Student: The target is a STAS/SEC14 domain-containing protein from Thermodesulfobacteriota, and the binder is a 126-residue nanobody.

Target sequence: MDNPRIEWIRKEGRRCLQFIFHGKFTETDARTAVEEWRQIIAAAPEEQIILIWNCLEMNDYDQQARTLWQNACKEMKNRIEVIWVITNSILIRMGASVISVFTSLKIKVVGSEKEIRI

Starting design: QVQLVESGGGLVQPGGSLRLSCAASGSTRFVILRGWYRQAPGKQRELVAHITSFGIPDYADSVKGRFTISRDNAKNTVYLQMNSLKPEDTAVYYCNELYAEEENGVITFDVQYESWGQGTQVTVSS

Folding the sequences together gives this model.
Amino acid sequence: MDNPRIEWIRKEGRRCLQFIFHGKFTETDARTAVEEWRQIIAAAPEEQIILIWNCLEMNDYDQQARTLWQNACKEMKNRIEVIWVITNSILIRMGASVISVFTSLKIKVVGSEKEIRI
Amino acid sequence: QVQLVESGGGLVQPGGSLRLSCAASGSTRFVILRGWYRQAPGKQRELVAHITSFGIPDYADSVKGRFTISRDNAKNTVYLQMNSLKPEDTAVYYCNELYAEEENGVITFDVQYESWGQGTQVTVSS
Repeated sequence: MDNPRIEWIRKEGRRCLQFIFHGKFTETDARTAVEEWRQIIAAAPEEQIILIWNCLEMNDYDQQARTLWQNACKEMKNRIEVIWVITNSILIRMGASVISVFTSLKIKVVGSEKEIRI
Repeated sequence: QVQLVESGGGLVQPGGSLRLSCAASGSTRFVILRGWYRQAPGKQRELVAHITSFGIPDYADSVKGRFTISRDNAKNTVYLQMNSLKPEDTAVYYCNELYAEEENGVITFDVQYESWGQGTQVTVSS
């Protein structure tokens, strides 16, 4: 089972790219997922994209995975409008804060999908 | 409001050491990161070192191995130990902090949510 699973969804008339994480996000997971993410972005229109990182079932990550994910965010920064993170985990929230600092991307954290505002 | 006050700057010979301090007062918000930036005359402000609220440091390549960032949470103070100083380290050193905003259950991380100190001059002169 891919981690994360990456899929297009619609919210309030906008296309969003959703990443559904589960369990522990490992370096191997990150390497595979970053390549898929690159291909999806390359195939999409050049407009900026709202990202949703659904982390409700995510409970851990290794530091190499966070670093790879951070680098991918930096690489594709010009294609990202905003990132929504869905989590109730202090650990995941802190990972997002580190990514925001090092990429200068705006990241918004909510406890449930219905709190996202587009 | 949050005030950041730097101290410890001065004049030092090449190879010398200085320790900068950044004390924060009046903060009522969630600090994510504190750091040091520097700006030499005619140059852009550049990152020197960061430290997260969990104590994870990061350094610019130009200072790695010579500078050490640390913190004292009880004093709400961040330090920059600068060893083996070189003339190219001459700059005004600025402390900053990045914080999260929370509104209606939404926590926002944005690098524009920042506070800066007034700066302290470090001069390394042979």

How does the starting design sit?

Tutor: The structures and binding outcomes here are all computed, not measured. Numbering is sequential along each chain, with no antibody scheme.

The binder's CDR3 runs along a target strand, with backbone hydrogen bonds from binder Ile107 to target Val109 and from binder Phe109 to target Ile107. Phe109 also reaches a neighbouring target helix. Along that helix, binder Phe54 meets target Met94, binder Ile32 meets target Ser97, and binder Leu33, Leu98 and Val111 gather around target Val101. Each mutant is built on, and compared with, the best design so far: the incumbent.

Student: Binder Thr108, in CDR3, rests against target Lys106 and Lys108. Is the Thr108Phe mutant a stronger binder?

Tutor: No, it's predicted to be far weaker, and it has no reliable placement on the target. Threonine is beta-branched, forking close to the backbone, which favors an extended strand. A bulky ring may disturb the pairing on either side.

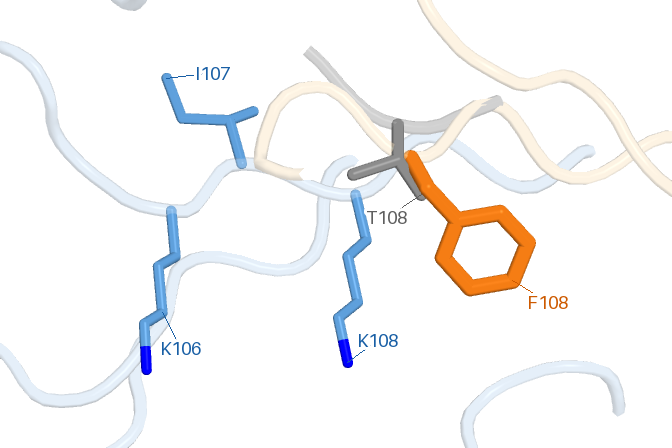
Thr108Phe beside target Lys106, Ile107 and Lys108, with the old side chain gray, the new one orange and target residues blue. Dashes in these pictures mark polar contacts in a single prediction; a bond that most other predictions lack is treated as absent in the text.

Student: In CDR3, binder Leu98 touches target Val101, and binder Val111 touches target Val101 and Ser104. Tell me what Leu98Met/Val111Ser does to affinity.

Tutor: It leaves predicted affinity about unchanged, so the incumbent stays. Met98 still reaches target Val101, while Ser111 keeps only target Ser104. Methionine plausibly stands in for leucine, though neither edit is seen alone.

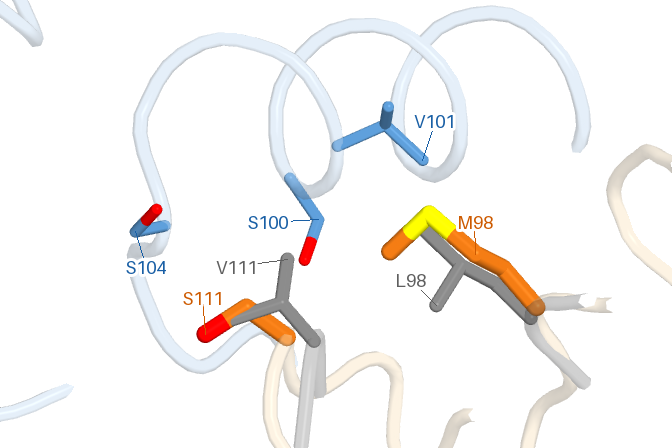
Leu98Met/Val111Ser with target Ser100, Val101 and Ser104.

Student: Binder Ser53, in CDR2, just grazes target Met94. Does Ser53Gly bind more tightly than the incumbent?

Tutor: No, modelled binding is essentially unchanged. Glycine makes no lasting target contact, which suggests that the serine side chain adds little.

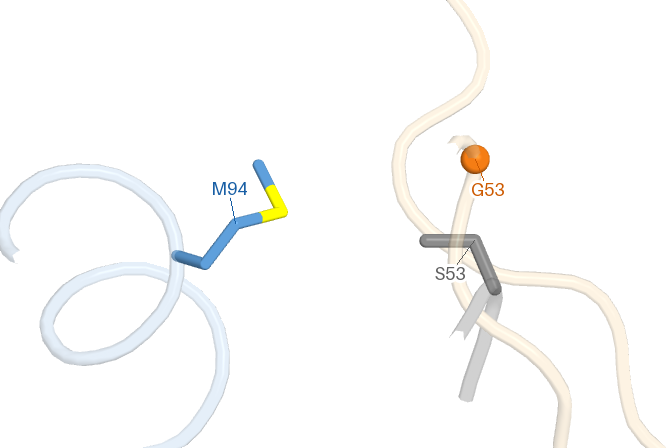
Ser53Gly near target Met94.

Student: Is Ser53Leu, with a larger side chain near that same methionine, a stronger binder?

Tutor: No, it's expected to bind about as well. Leucine finds no consistent partner either, so its extra hydrophobic surface apparently goes unused.

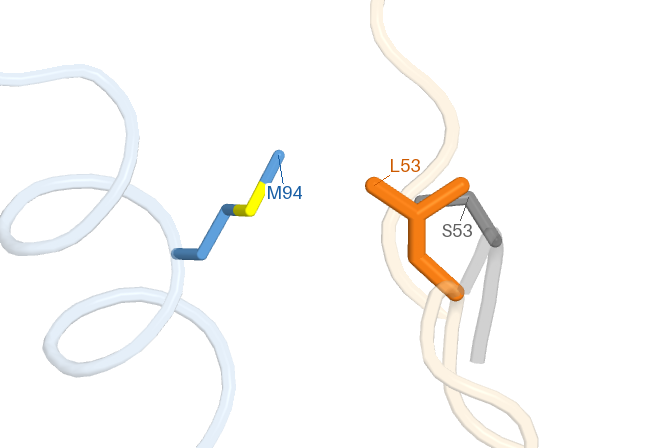
Ser53Leu near target Met94.

Student: Back at binder Thr108, against target Lys106 and Lys108, what does Thr108Met do to affinity?

Tutor: It lowers predicted affinity, and no dependable bound arrangement emerges. Methionine is flexible, but like phenylalanine it is larger than threonine and lacks the beta branch and hydroxyl. Any of those differences could matter.

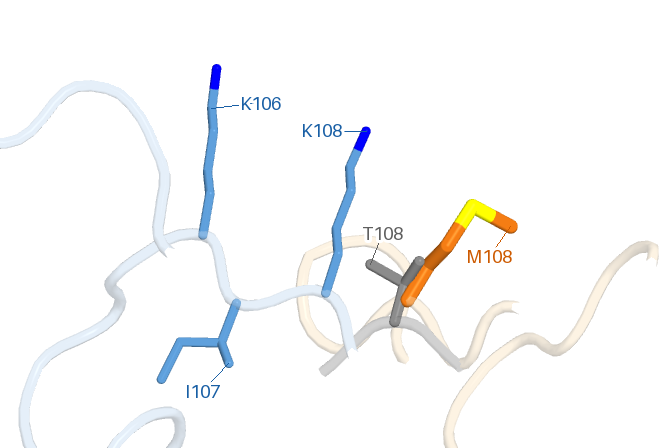
Thr108Met beside target Lys106, Ile107 and Lys108.

Student: Binder Asp110, in CDR3, forms a salt bridge with target Lys106. Does Asp110Tyr bind more tightly?

Tutor: No, computed binding is far weaker, and the binder's position becomes uncertain. The likely cost is trading a compact negative group, well suited to lysine, for a large neutral ring.

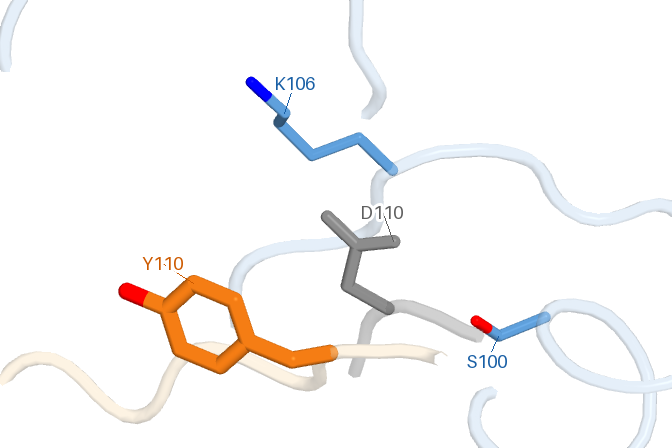
Asp110Tyr with target Ser100 and Lys106.

Student: Binder Gly105, in CDR3, brushes target Val109 and Val110. Is the Gly105Thr mutant a stronger binder?

Tutor: No, it's predicted to be weaker, with a complex too uncertain to read contacts from. Glycine allows backbone angles that other residues resist, and the loop may need that freedom just before its paired stretch.

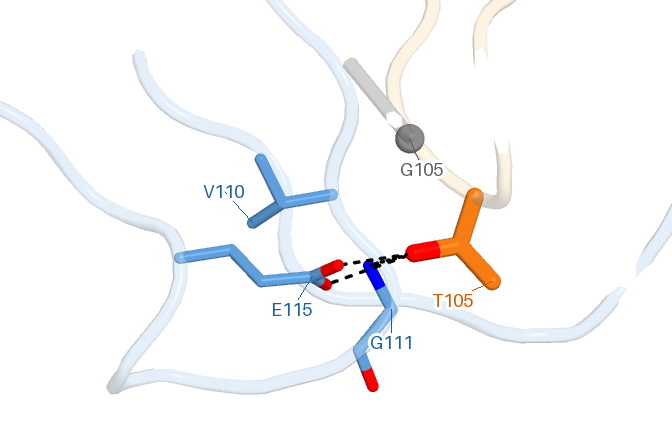
Gly105Thr near target Val110, Gly111 and Glu115.

Student: Binder Pro57 and Asp58, in CDR2, have no regular contact with the target. Tell me what Pro57Ile/Asp58Asn does to affinity.

Tutor: It raises predicted affinity, and this mutant becomes the incumbent. Ile57 stays clear of the target and Asn58 only skims target Phe102, so contacts hardly explain the gain. A freer backbone or the loss of a charge near a hydrophobic patch might help, but neither edit can take the credit alone.

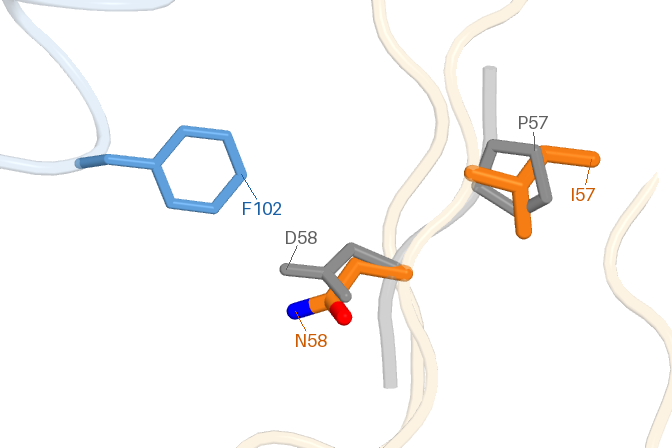
Pro57Ile/Asp58Asn near target Phe102.

Student: Binder Leu33, in CDR1, leans on target Val101. Does Leu33Ala bind more tightly than this incumbent?

Tutor: Yes, it's modelled to bind far more tightly, and the edit is carried forward. Ala33 still touches target Val101, while binder Thr52 gains target Val98 and Phe102, and binder Ile56 also gains Phe102. The smaller side chain seems to let CDR2 settle against the helix.

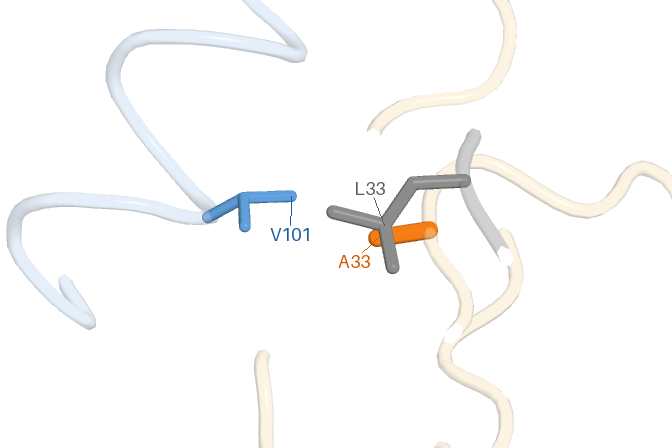
Leu33Ala beside target Val101.

Student: Binder Thr108 now lies against target Lys108. Is the Thr108Tyr mutant a stronger binder?

Tutor: No, it's expected to be far weaker, with no trustworthy fit to the target. A hydroxyl on a ring is evidently no substitute. Phenylalanine, methionine and tyrosine all lose, the aromatics most, consistent with a preference for a small, beta-branched residue.

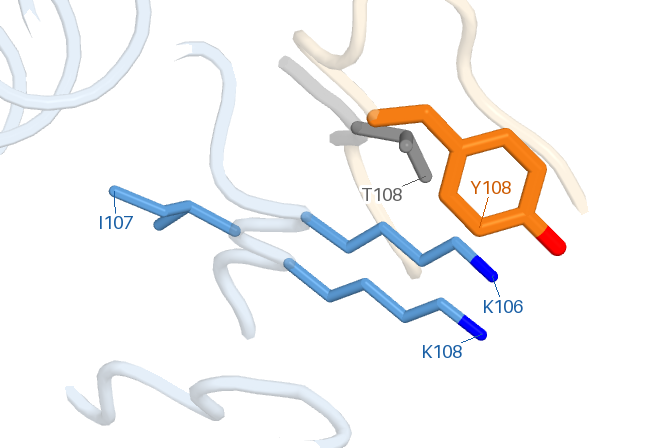
Thr108Tyr beside target Lys106, Ile107 and Lys108.

Student: Binder Phe109 nestles among target Arg93, Ala96, Ser97, Ser100, Ile107 and Val109, and its backbone hydrogen-bonds to target Ser100 and Ile107. What does Phe109Gln do to affinity?

Tutor: It lowers predicted affinity sharply, leaving the binding mode unresolved. The ring appears to fill a pocket between helix and strand, where a polar amide would be costly to bury.

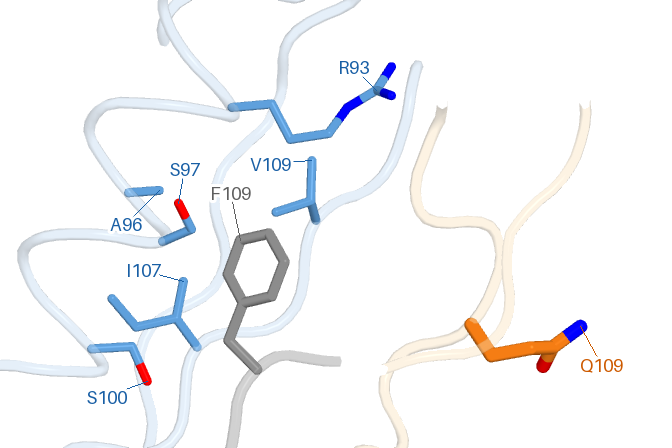
Phe109Gln, overlaid on the incumbent's pose, among target Arg93, Ala96, Ser97, Ser100, Ile107 and Val109.

Student: Does Phe109Leu, in that same pocket, bind more tightly than the incumbent?

Tutor: No, modelled binding is far weaker. Leu109 keeps the backbone hydrogen bonds but no longer packs against target Arg93 or Ser100, and binder Thr108 loses target Lys108. Being hydrophobic seems insufficient without the ring's size and shape.

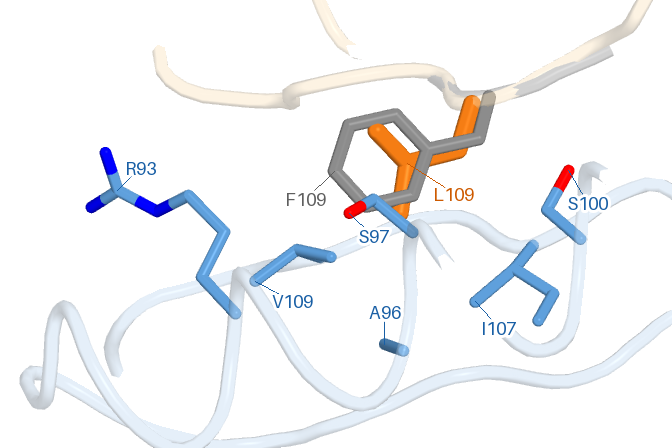
Phe109Leu among target Arg93, Ala96, Ser97, Ser100, Ile107 and Val109.

Student: Binder Ile56, in CDR2, touches target Val98 and Phe102. Is the Ile56Pro mutant a stronger binder?

Tutor: Yes, it's predicted to be stronger, and it becomes the incumbent. Pro56 keeps the same partners, and binder Thr52 adds target Val101. Proline restricts the backbone and may hold CDR2 in a shape that suits the helix.

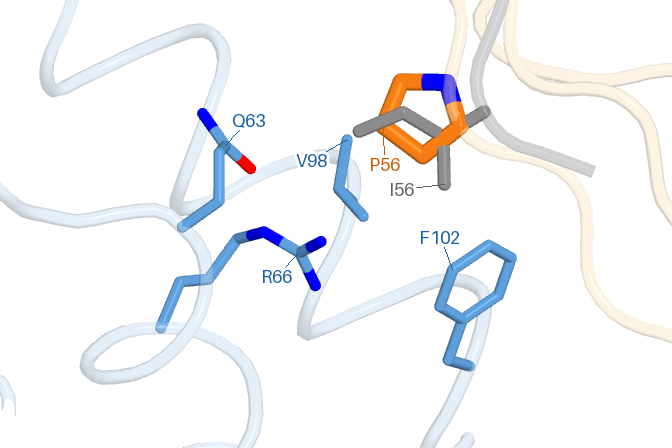
Ile56Pro with target Gln63, Arg66, Val98 and Phe102.

Student: Binder Phe109 has the same contacts between helix and strand in this incumbent. Tell me what Phe109Gln does to affinity here.

Tutor: It again lowers computed affinity greatly, with no convincing placement. The improved CDR2 apparently cannot make up for the missing ring.

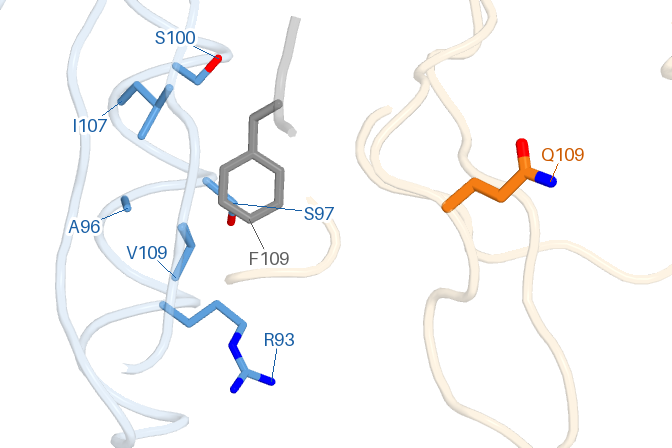
Phe109Gln, overlaid on the pose of the design carrying Pro56, among target Arg93, Ala96, Ser97, Ser100, Ile107 and Val109.

Student: Binder Ile32, in CDR1, now touches target Val101, and binder Gly105 grazes target Val109. Does Ile32Lys/Gly105Arg bind more tightly?

Tutor: No, predicted binding is far weaker. Lys32 keeps target Val101 and hydrogen-bonds to target Ser100, and Arg105 meets target Glu115. However, binder Phe109 loses its contact with target Arg93 and its hydrogen bond to Ser100, and binder Thr52 loses target Val98. Lysine may compete for Ser100, or replacing glycine may strain the loop; the two effects can't be separated.

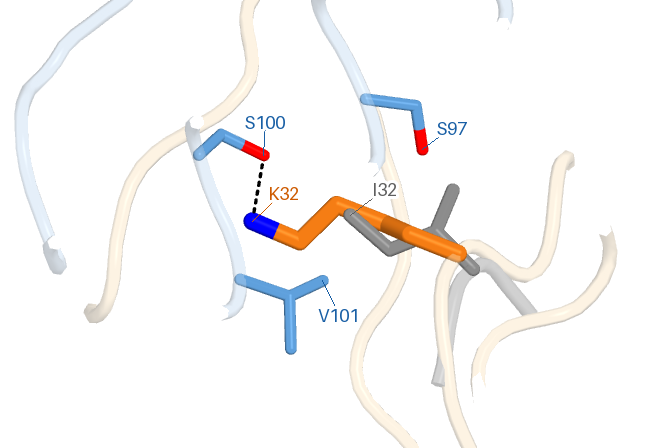
Ile32Lys beside target Ser97, Ser100 and Val101.

Student: Which design is best overall?

Tutor: The one carrying Leu33Ala/Ile56Pro/Pro57Ile/Asp58Asn. It is predicted to bind far better than the start, with a confidently modelled interface.

Final design: QVQLVESGGGLVQPGGSLRLSCAASGSTRFVIARGWYRQAPGKQRELVAHITSFGPINYADSVKGRFTISRDNAKNTVYLQMNSLKPEDTAVYYCNELYAEEENGVITFDVQYESWGQGTQVTVSS

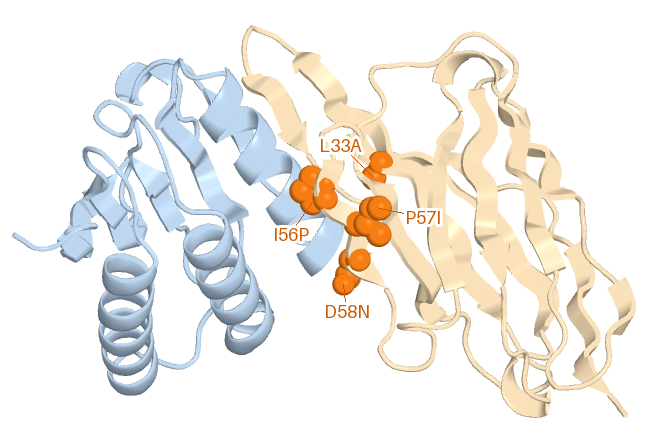
The whole final complex, with the target pale blue, the binder pale orange and side chains that differ from the start as orange spheres.

Student: What does this target want from a binder?

Tutor: The predictions favor a CDR3 that pairs with the target strand through the backbone of binder Ile107 and Phe109, with the phenylalanine ring seated between strand and helix. Around it they favor compact Thr108, negatively charged Asp110 near target Lys106, and probably flexible Gly105.

They also favor a close fit over the target's hydrophobic patch of Val98, Val101 and Phe102. On the binder, that means a small alanine at 33, which seems to let Thr52 reach the helix, proline at 56, and Ile57 with Asn58 as a pair. Binder position 53 tolerates glycine or leucine, and Leu98Met/Val111Ser makes little difference.

They argue against long or aromatic side chains at binder 108, glutamine or leucine at 109, tyrosine at 110, threonine at 105, and Lys32 combined with Arg105, whose new contacts come with the loss of existing ones.